# Reading a nanobody interface on a uL30-like protein

The starting design is a nanobody (VHH) of 123 residues, modelled against a large ribosomal subunit protein with a uL30-like, ferredoxin-like fold domain.

Target sequence: MIAIIRMRGEAGTRRDVIDTFKMLRLKKIYSARLIEKTSQNIGMIRKIDNFAAWGEASEEIEKILEKPMGLKPPKGGLKSKKLKYPRGDIGYCGDKINDLIKKMI

Starting nanobody: QVQLQESGGGLVQAGGSLRLSCTASGRTSSIFTMGWFRQAPGKEREFVATVHLDGGLTDYADSVKGRFTISRDNAKNTVYLQMNSLKPEDTAVYYCAASTGGFPWDAGDYDYWGQGTQVTVSS

The predicted pose of the binder on its target:
Amino acid sequence: MIAIIRMRGEAGTRRDVIDTFKMLRLKKIYSARLIEKTSQNIGMIRKIDNFAAWGEASEEIEKILEKPMGLKPPKGGLKSKKLKYPRGDIGYCGDKINDLIKKMI
Amino acid sequence: QVQLQESGGGLVQAGGSLRLSCTASGRTSSIFTMGWFRQAPGKEREFVATVHLDGGLTDYADSVKGRFTISRDNAKNTVYLQMNSLKPEDTAVYYCAASTGGFPWDAGDYDYWGQGTQVTVSS
């Protein structure tokens, strides 16, 4: 399973990014959910890659994110909402997505 | 500094196969993701395939799904592109690329590039 966290709001955002977050039911900043790790779903993530953090969810996080939900802002803040992991917090971060989610619960 | 060296290009008949290799040298511990792009004459460089080096996550351009397979050998700092069922439309210069972050699909998000290797598919 892949966990996705929406990291940026919709102001100044292309229509295809808005539509993709709507299809994922991730309407607000720090909304999060799980999706299956399929080629089709990775293609959907590609459209939002600059607006989200995502990676492989642990069993613990899978139980927490059974349904889409809003998370709190991360304890300790973020490095950057503009730079990709590891220099910032955007895009694919592998299993580090679990550490980020734990700071947001 | 990272240096990338491609090999394995050449001339092949339609329906045939080739395997490209790309070996990274230098500060390879900074590399997060490696991928392949291609550029046909008169066209822009386009995404082909990418692989995350630690976790093995892969993705492919729609035009090559099911025909091409990207893989890695981290002990050799090498990624491979196995190209099967080649078509004349696959004719291009193939470039290896490496990124220090994320899992990028866009050429602009890749930090290091090889010189390219020519692949020509004849009908």

Numbering runs sequentially along each chain rather than following an antibody scheme. All structures and binding effects here are model predictions, and experiments might show something different.

In CDR3, the binder's Phe103 rests on the target's Trp54 and Tyr92, Trp105 lies against Arg46, Asp49 and Trp54, and Gly102 forms a backbone-to-backbone hydrogen bond with Tyr85. In CDR2, His52 meets Tyr92, Leu57 covers Trp54 and Tyr92, and Asp59 touches Ile42. Phe32 of CDR1 leans on Tyr85, and framework Lys65 hydrogen-bonds to Ser39.

Each design makes replacements in the template, the best binder so far, and is compared with it.

## Design 1

What happens with isoleucine in place of Phe32, in CDR1?

Result: Predicted binding is essentially unchanged, and the template stays. Phenylalanine packs against the target's Tyr85, whereas the smaller isoleucine only grazes Tyr85 and Pro86. This aromatic contact therefore seems to contribute little in the starting design.

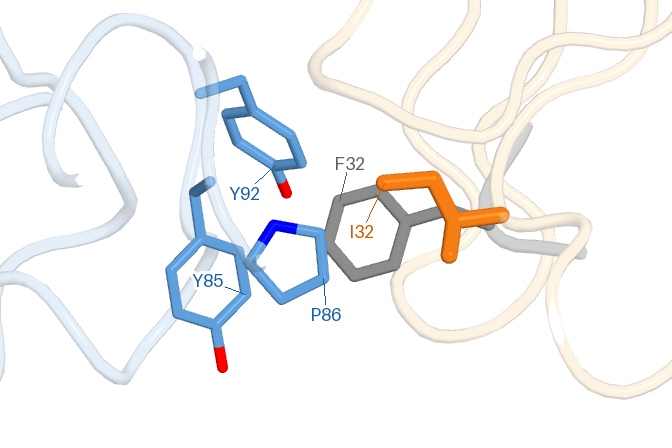
Isoleucine (orange) in place of Phe32 (gray), with the target's Tyr85, Pro86 and Tyr92 in blue. Each close-up shows one of several predicted models, with close polar atoms joined by dashes; only those that persist from model to model count as bonds in the text.

## Design 2

How does CDR3 respond to histidine in place of Gly102 and glutamate in place of Asp109?

Result: The modelled interface deteriorates sharply, and neither replacement is kept. No reliable pose emerges. In the template, Gly102 bonds to the backbone of the target's Tyr85, and Asp109 brushes Lys84. A bulky ring could obstruct that close backbone approach, but this pair cannot separate the two effects.

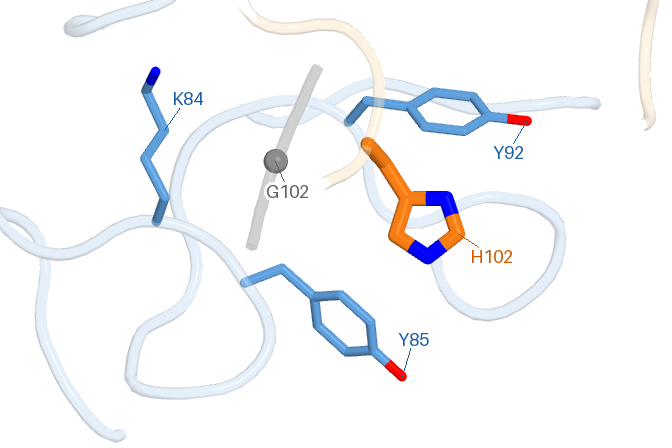
Histidine in place of Gly102, beside the target's Lys84, Tyr85 and Tyr92.

## Design 3

What does arginine in place of Thr100 do in CDR3?

Result: It is predicted to boost binding, and this design becomes the template. Threonine hardly reaches the target's Pro86, while arginine packs against Arg87. Both arginines are positive, but their flat guanidinium groups can stack, so the added contact may outweigh the repulsion.

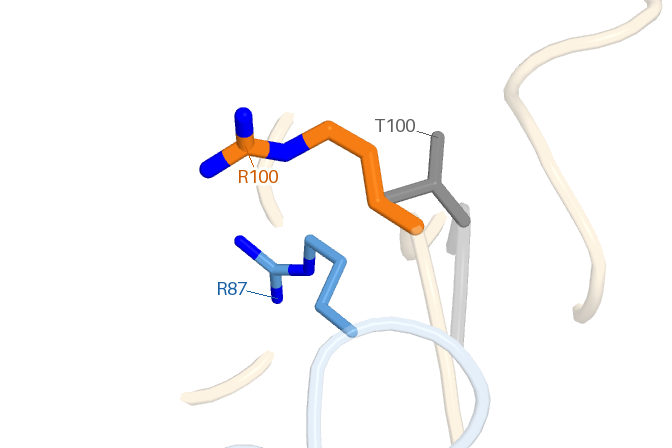
Arginine in place of Thr100, with the target's Arg87.

## Design 4

What follows from serine in place of Gly55, in CDR2, with glutamate in place of Asp109, in CDR3?

Result: The modelled interface improves, and both replacements enter the template. Gly55 has no stable contact, whereas serine hydrogen-bonds to the target's Tyr92. Glutamate keeps the salt bridge to Lys84 that Asp109 makes in the Arg100 template, though it also approaches the negative Asp49.

The new hydrogen bond is a plausible benefit, but neither replacement is tested alone. Glutamate's acceptability here does cast suspicion on His102 in design 2.

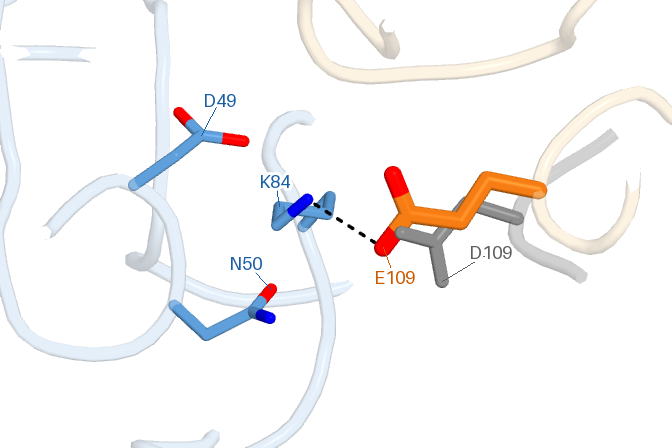
Glutamate in place of Asp109, near the target's Asp49, Asn50 and Lys84.

## Design 5

How does the binder fare with valine in place of Gly101, in CDR3?

Result: Predicted binding diminishes greatly, so glycine stays. Gly101 lightly touches the target's Lys84, Tyr85 and Pro86. Valine packs on Lys84, but the binder's Trp105 loses a contact that the template makes with Ile42, and Glu109 no longer lies near Asp49. These more distant changes suggest that the branched side chain displaces the loop.

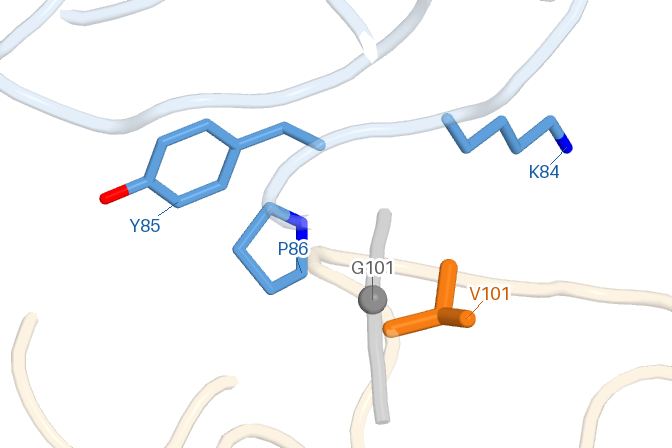
Valine in place of Gly101, with the target's Lys84, Tyr85 and Pro86.

## Design 6

What is the effect of tryptophan in place of Arg100, in CDR3?

Result: The modelled interface deteriorates severely, and Arg100 remains. Tryptophan removes the like-charge pairing with the target's Arg87 and could in principle stack on it, yet the binder finds no dependable pose. The rigid ring may fit less readily than a flexible arginine.

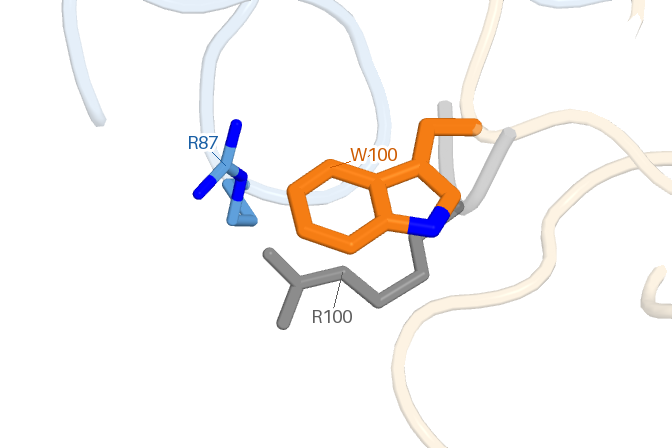
Tryptophan in place of Arg100, next to the target's Arg87.

## Design 7

What comes of threonine in place of Leu57, in CDR2?

Result: This replacement is predicted to diminish binding substantially and is dropped. Threonine trades leucine's packing on the target's Trp54 and Tyr92 for hydrogen bonds to Glu56 and Tyr92. The binder's Trp105 also loses Ile42. Polar bonds apparently cannot make up for hydrophobic cover over these rings.

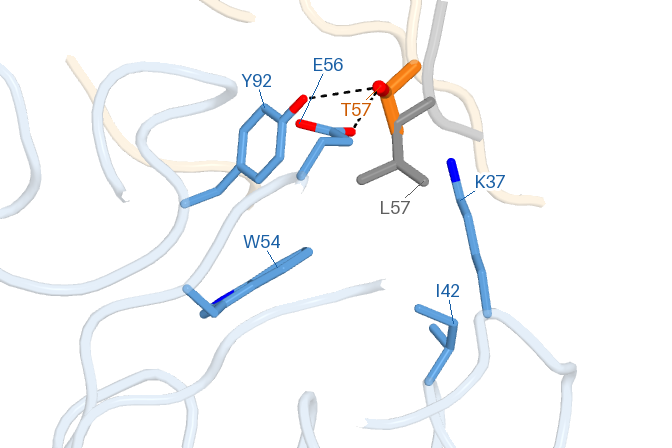
Threonine in place of Leu57, among the target's Ile42, Trp54, Glu56 and Tyr92.

## Design 8

How does tyrosine in place of Asp111, in CDR3, affect the complex?

Result: The modelled interface deteriorates markedly, leaving the template as it is. The variant has no convincing pose. Aspartate only skims the target's Arg87, too little contact to explain the loss. Its negative charge might offset the neighbouring arginines or help shape the loop.

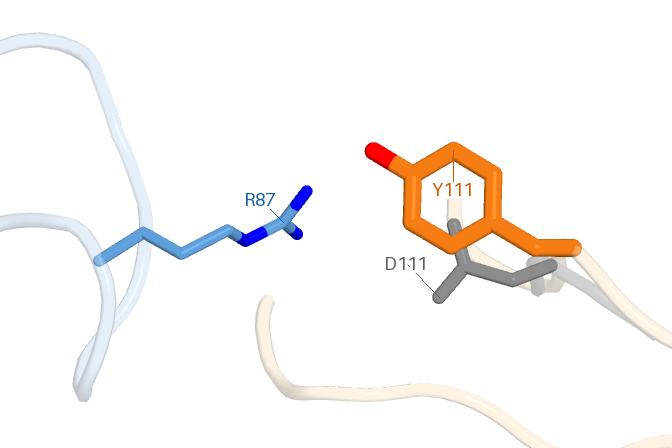
Tyrosine in place of Asp111, laid onto the template's pose near the target's Arg87.

## Design 9

What happens with serine in place of Gly102, in CDR3?

Result: Predicted binding diminishes steeply, and Gly102 is retained. Even this small side chain, introduced alone, leaves the pose uncertain. The backbone hydrogen bond to the target's Tyr85 probably depends on the close approach or the backbone angles that glycine allows.

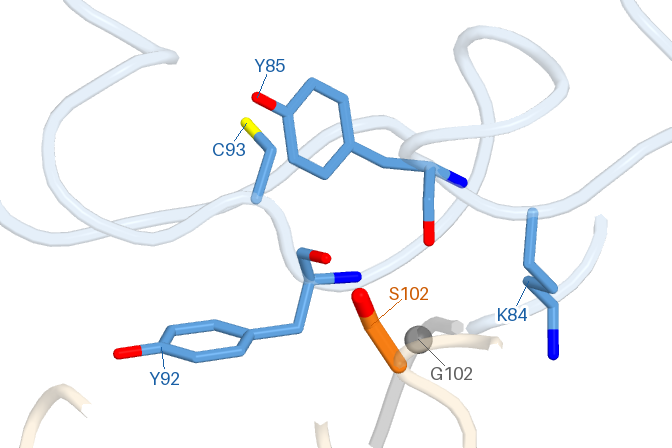
Serine in place of Gly102, laid onto the template's pose by the target's Lys84, Tyr85, Tyr92 and Cys93.

## Design 10

What does arginine in place of Leu57 do in CDR2?

Result: The modelled interface deteriorates heavily, so leucine stays. Leucine's packing on the target's Trp54 and Tyr92 gives way to an unresolved binding position. Taken with the threonine variant, this suggests that the site prefers a nonpolar side chain to a polar one, short or long.

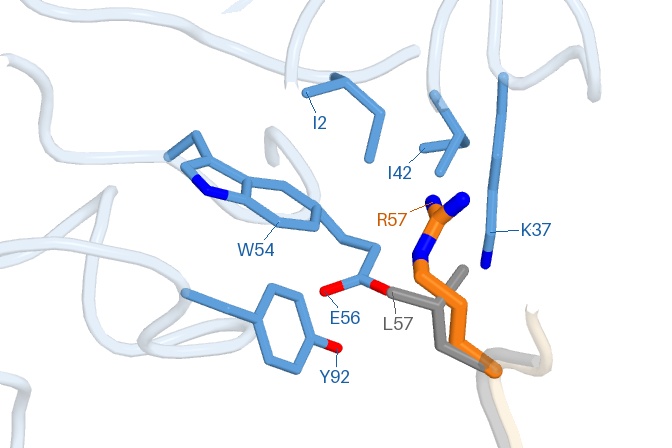
Arginine in place of Leu57, laid onto the template's pose near the target's Lys37, Trp54, Glu56 and Tyr92.

## Design 11

How does CDR2 respond to serine in place of Asp59?

Result: It is predicted to diminish binding greatly and is not kept. Asp59 makes only glancing contact with the target's Ser39 and Ile42 in this template, yet the serine variant cannot be placed with confidence. The contacts do not account for so large an effect.

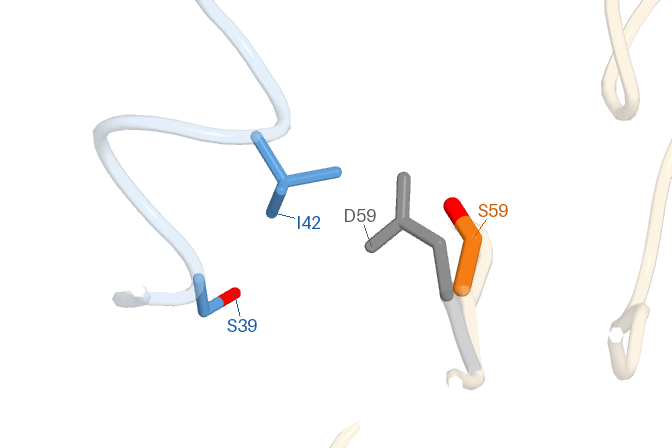
Serine in place of Asp59, laid onto the template's pose beside the target's Ser39 and Ile42.

## Design 12

What follows from leucine in place of Asp59, in CDR2, with methionine in place of Gly102, in CDR3?

Result: The modelled interface deteriorates drastically, and both are discarded. Leucine might seem suited to the target's Ile42, but no reliable pose forms. Methionine adds bulk where glycine bonds to Tyr85. Both positions are sensitive to serine alone, so either replacement could be responsible.

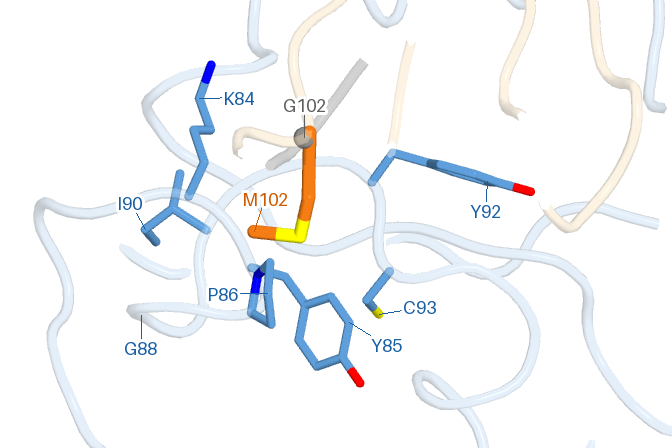
Methionine in place of Gly102, laid onto the template's pose among the target's Lys84, Tyr85, Pro86 and Tyr92.

## Design 13

What is the effect of leucine in place of Phe103, in CDR3?

Result: Predicted binding diminishes sharply, and phenylalanine remains. Its ring lies against the target's Trp54 and Tyr92, while the leucine variant settles into no clear pose. Hydrophobicity alone seems insufficient here, and a broad, flat aromatic face probably matters.

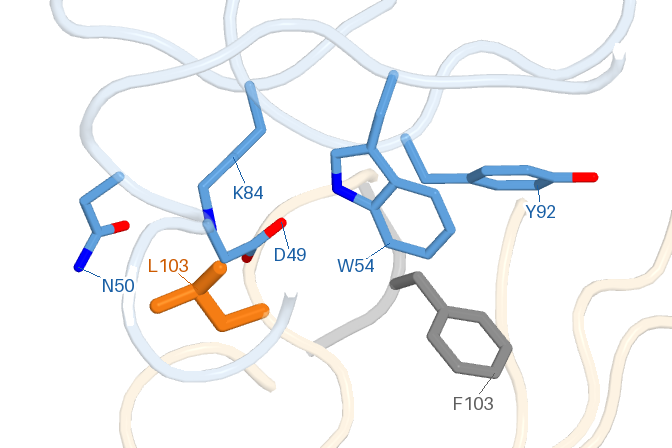
Leucine in place of Phe103, laid onto the template's pose near the target's Asn50, Trp54, Lys84 and Tyr92.

## Design 14

How does the binder fare with proline in place of Asp59, in CDR2, and glutamine in place of Gly101, in CDR3?

Result: The modelled interface deteriorates severely, and the template is unchanged. No trustworthy pose remains. Proline restricts the backbone near the target's Ser39 and Ile42, while glutamine could crowd the stretch from Lys84 to Pro86. Their effects cannot be told apart.

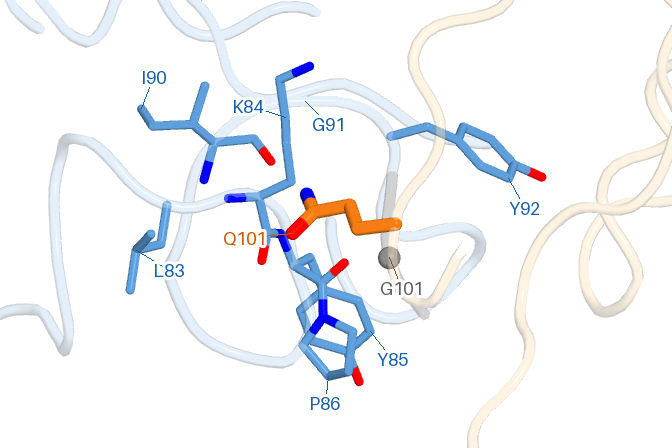
Glutamine in place of Gly101, laid onto the template's pose along the target's Lys84, Tyr85 and Pro86.

## Design 15

What comes of asparagine in place of His52, in CDR2?

Result: The replacement is predicted to boost binding and joins the template. Asparagine packs on the target's Tyr92 as histidine does, and the binder's Phe32 now reaches that ring too. The smaller side chain may let its neighbours close in around the tyrosine.

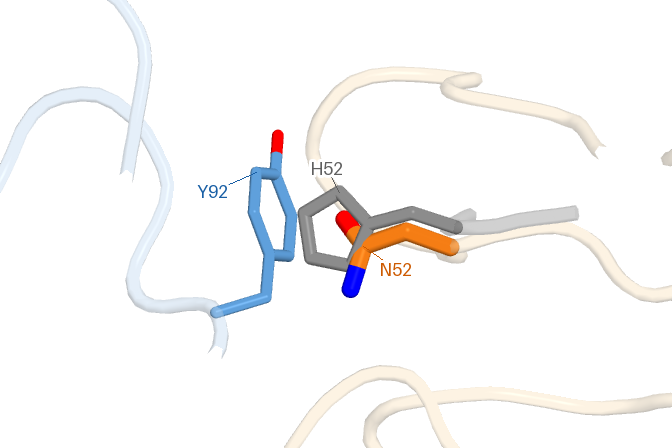
Asparagine in place of His52, against the target's Tyr92.

## Design 16

What happens with valine in place of Arg100, in CDR3?

Result: The modelled interface deteriorates greatly, so arginine stays. Arg100 packs on the target's Arg87, and with valine the pose becomes doubtful. Valine is probably too short to make that contact, though the similarly sized threonine serves in the starting design, so reach may be only part of the reason.

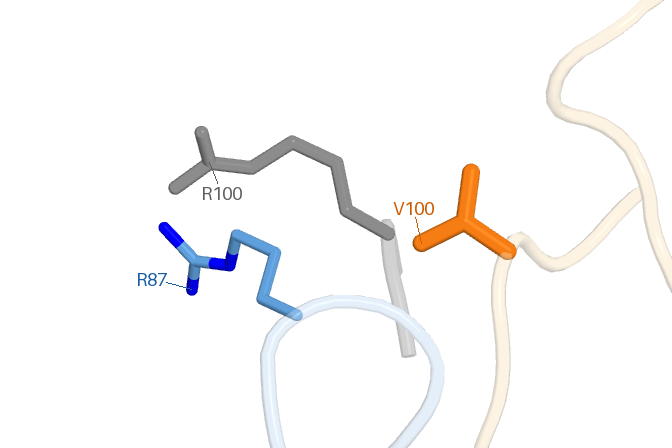
Valine in place of Arg100, opposite the target's Arg87.

## Design 17

What does histidine in place of Arg100 do in CDR3?

Result: It is predicted to diminish binding strongly and is set aside. Arginine's contact with the target's Arg87 again gives way to an uncertain pose. Histidine is flat and polar, but presumably lacks arginine's combination of length and flexibility.

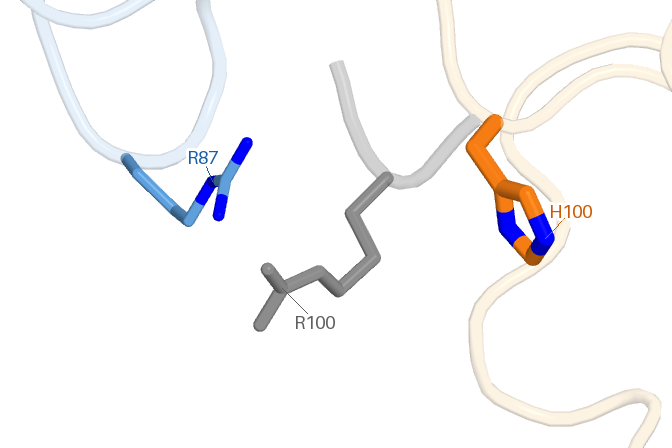
Histidine in place of Arg100, beside the target's Arg87.

## The resulting binder

Design 15 is the best overall, carrying Asn52, Ser55, Arg100 and Glu109. Its interface is modelled with confidence, and its predicted binding is far better than that of the starting design.

Final nanobody: QVQLQESGGGLVQAGGSLRLSCTASGRTSSIFTMGWFRQAPGKEREFVATVNLDSGLTDYADSVKGRFTISRDNAKNTVYLQMNSLKPEDTAVYYCAASRGGFPWDAGEYDYWGQGTQVTVSS

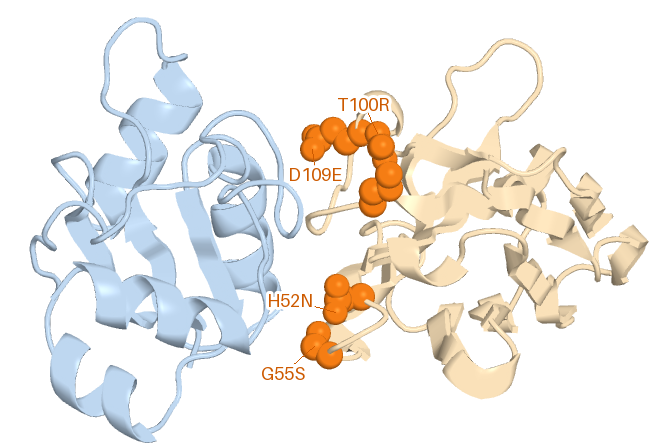
The final complex, with the target pale blue, the binder pale orange and the side chains that differ from the start as orange spheres.

## What this target wants

The predictions favor close cover of the target's Trp54 and Tyr92. The binder supplies it with aromatic Phe103 and nonpolar Leu57, while Asn52, Phe32 and a hydrogen bond from Ser55 surround the tyrosine. Trp105 spans Ile42, Arg46, Asp49 and Trp54, and Lys65 bonds to Ser39, although neither binder residue is varied here.

Along the target's loop from Lys84 to Arg87, the predictions favor glycine at binder positions 101 and 102, preserving the backbone bond to Tyr85. They also favor arginine at 100 against Arg87, despite the shared charge, and the best design keeps an acid at 109 for Lys84.

The changes they disfavor are side chains on those glycines, polar residues at 57, leucine at 103, and tryptophan, valine or histidine at 100. Asp59 and Asp111 are also best retained, since even these light contacts prove costly to disturb in the models.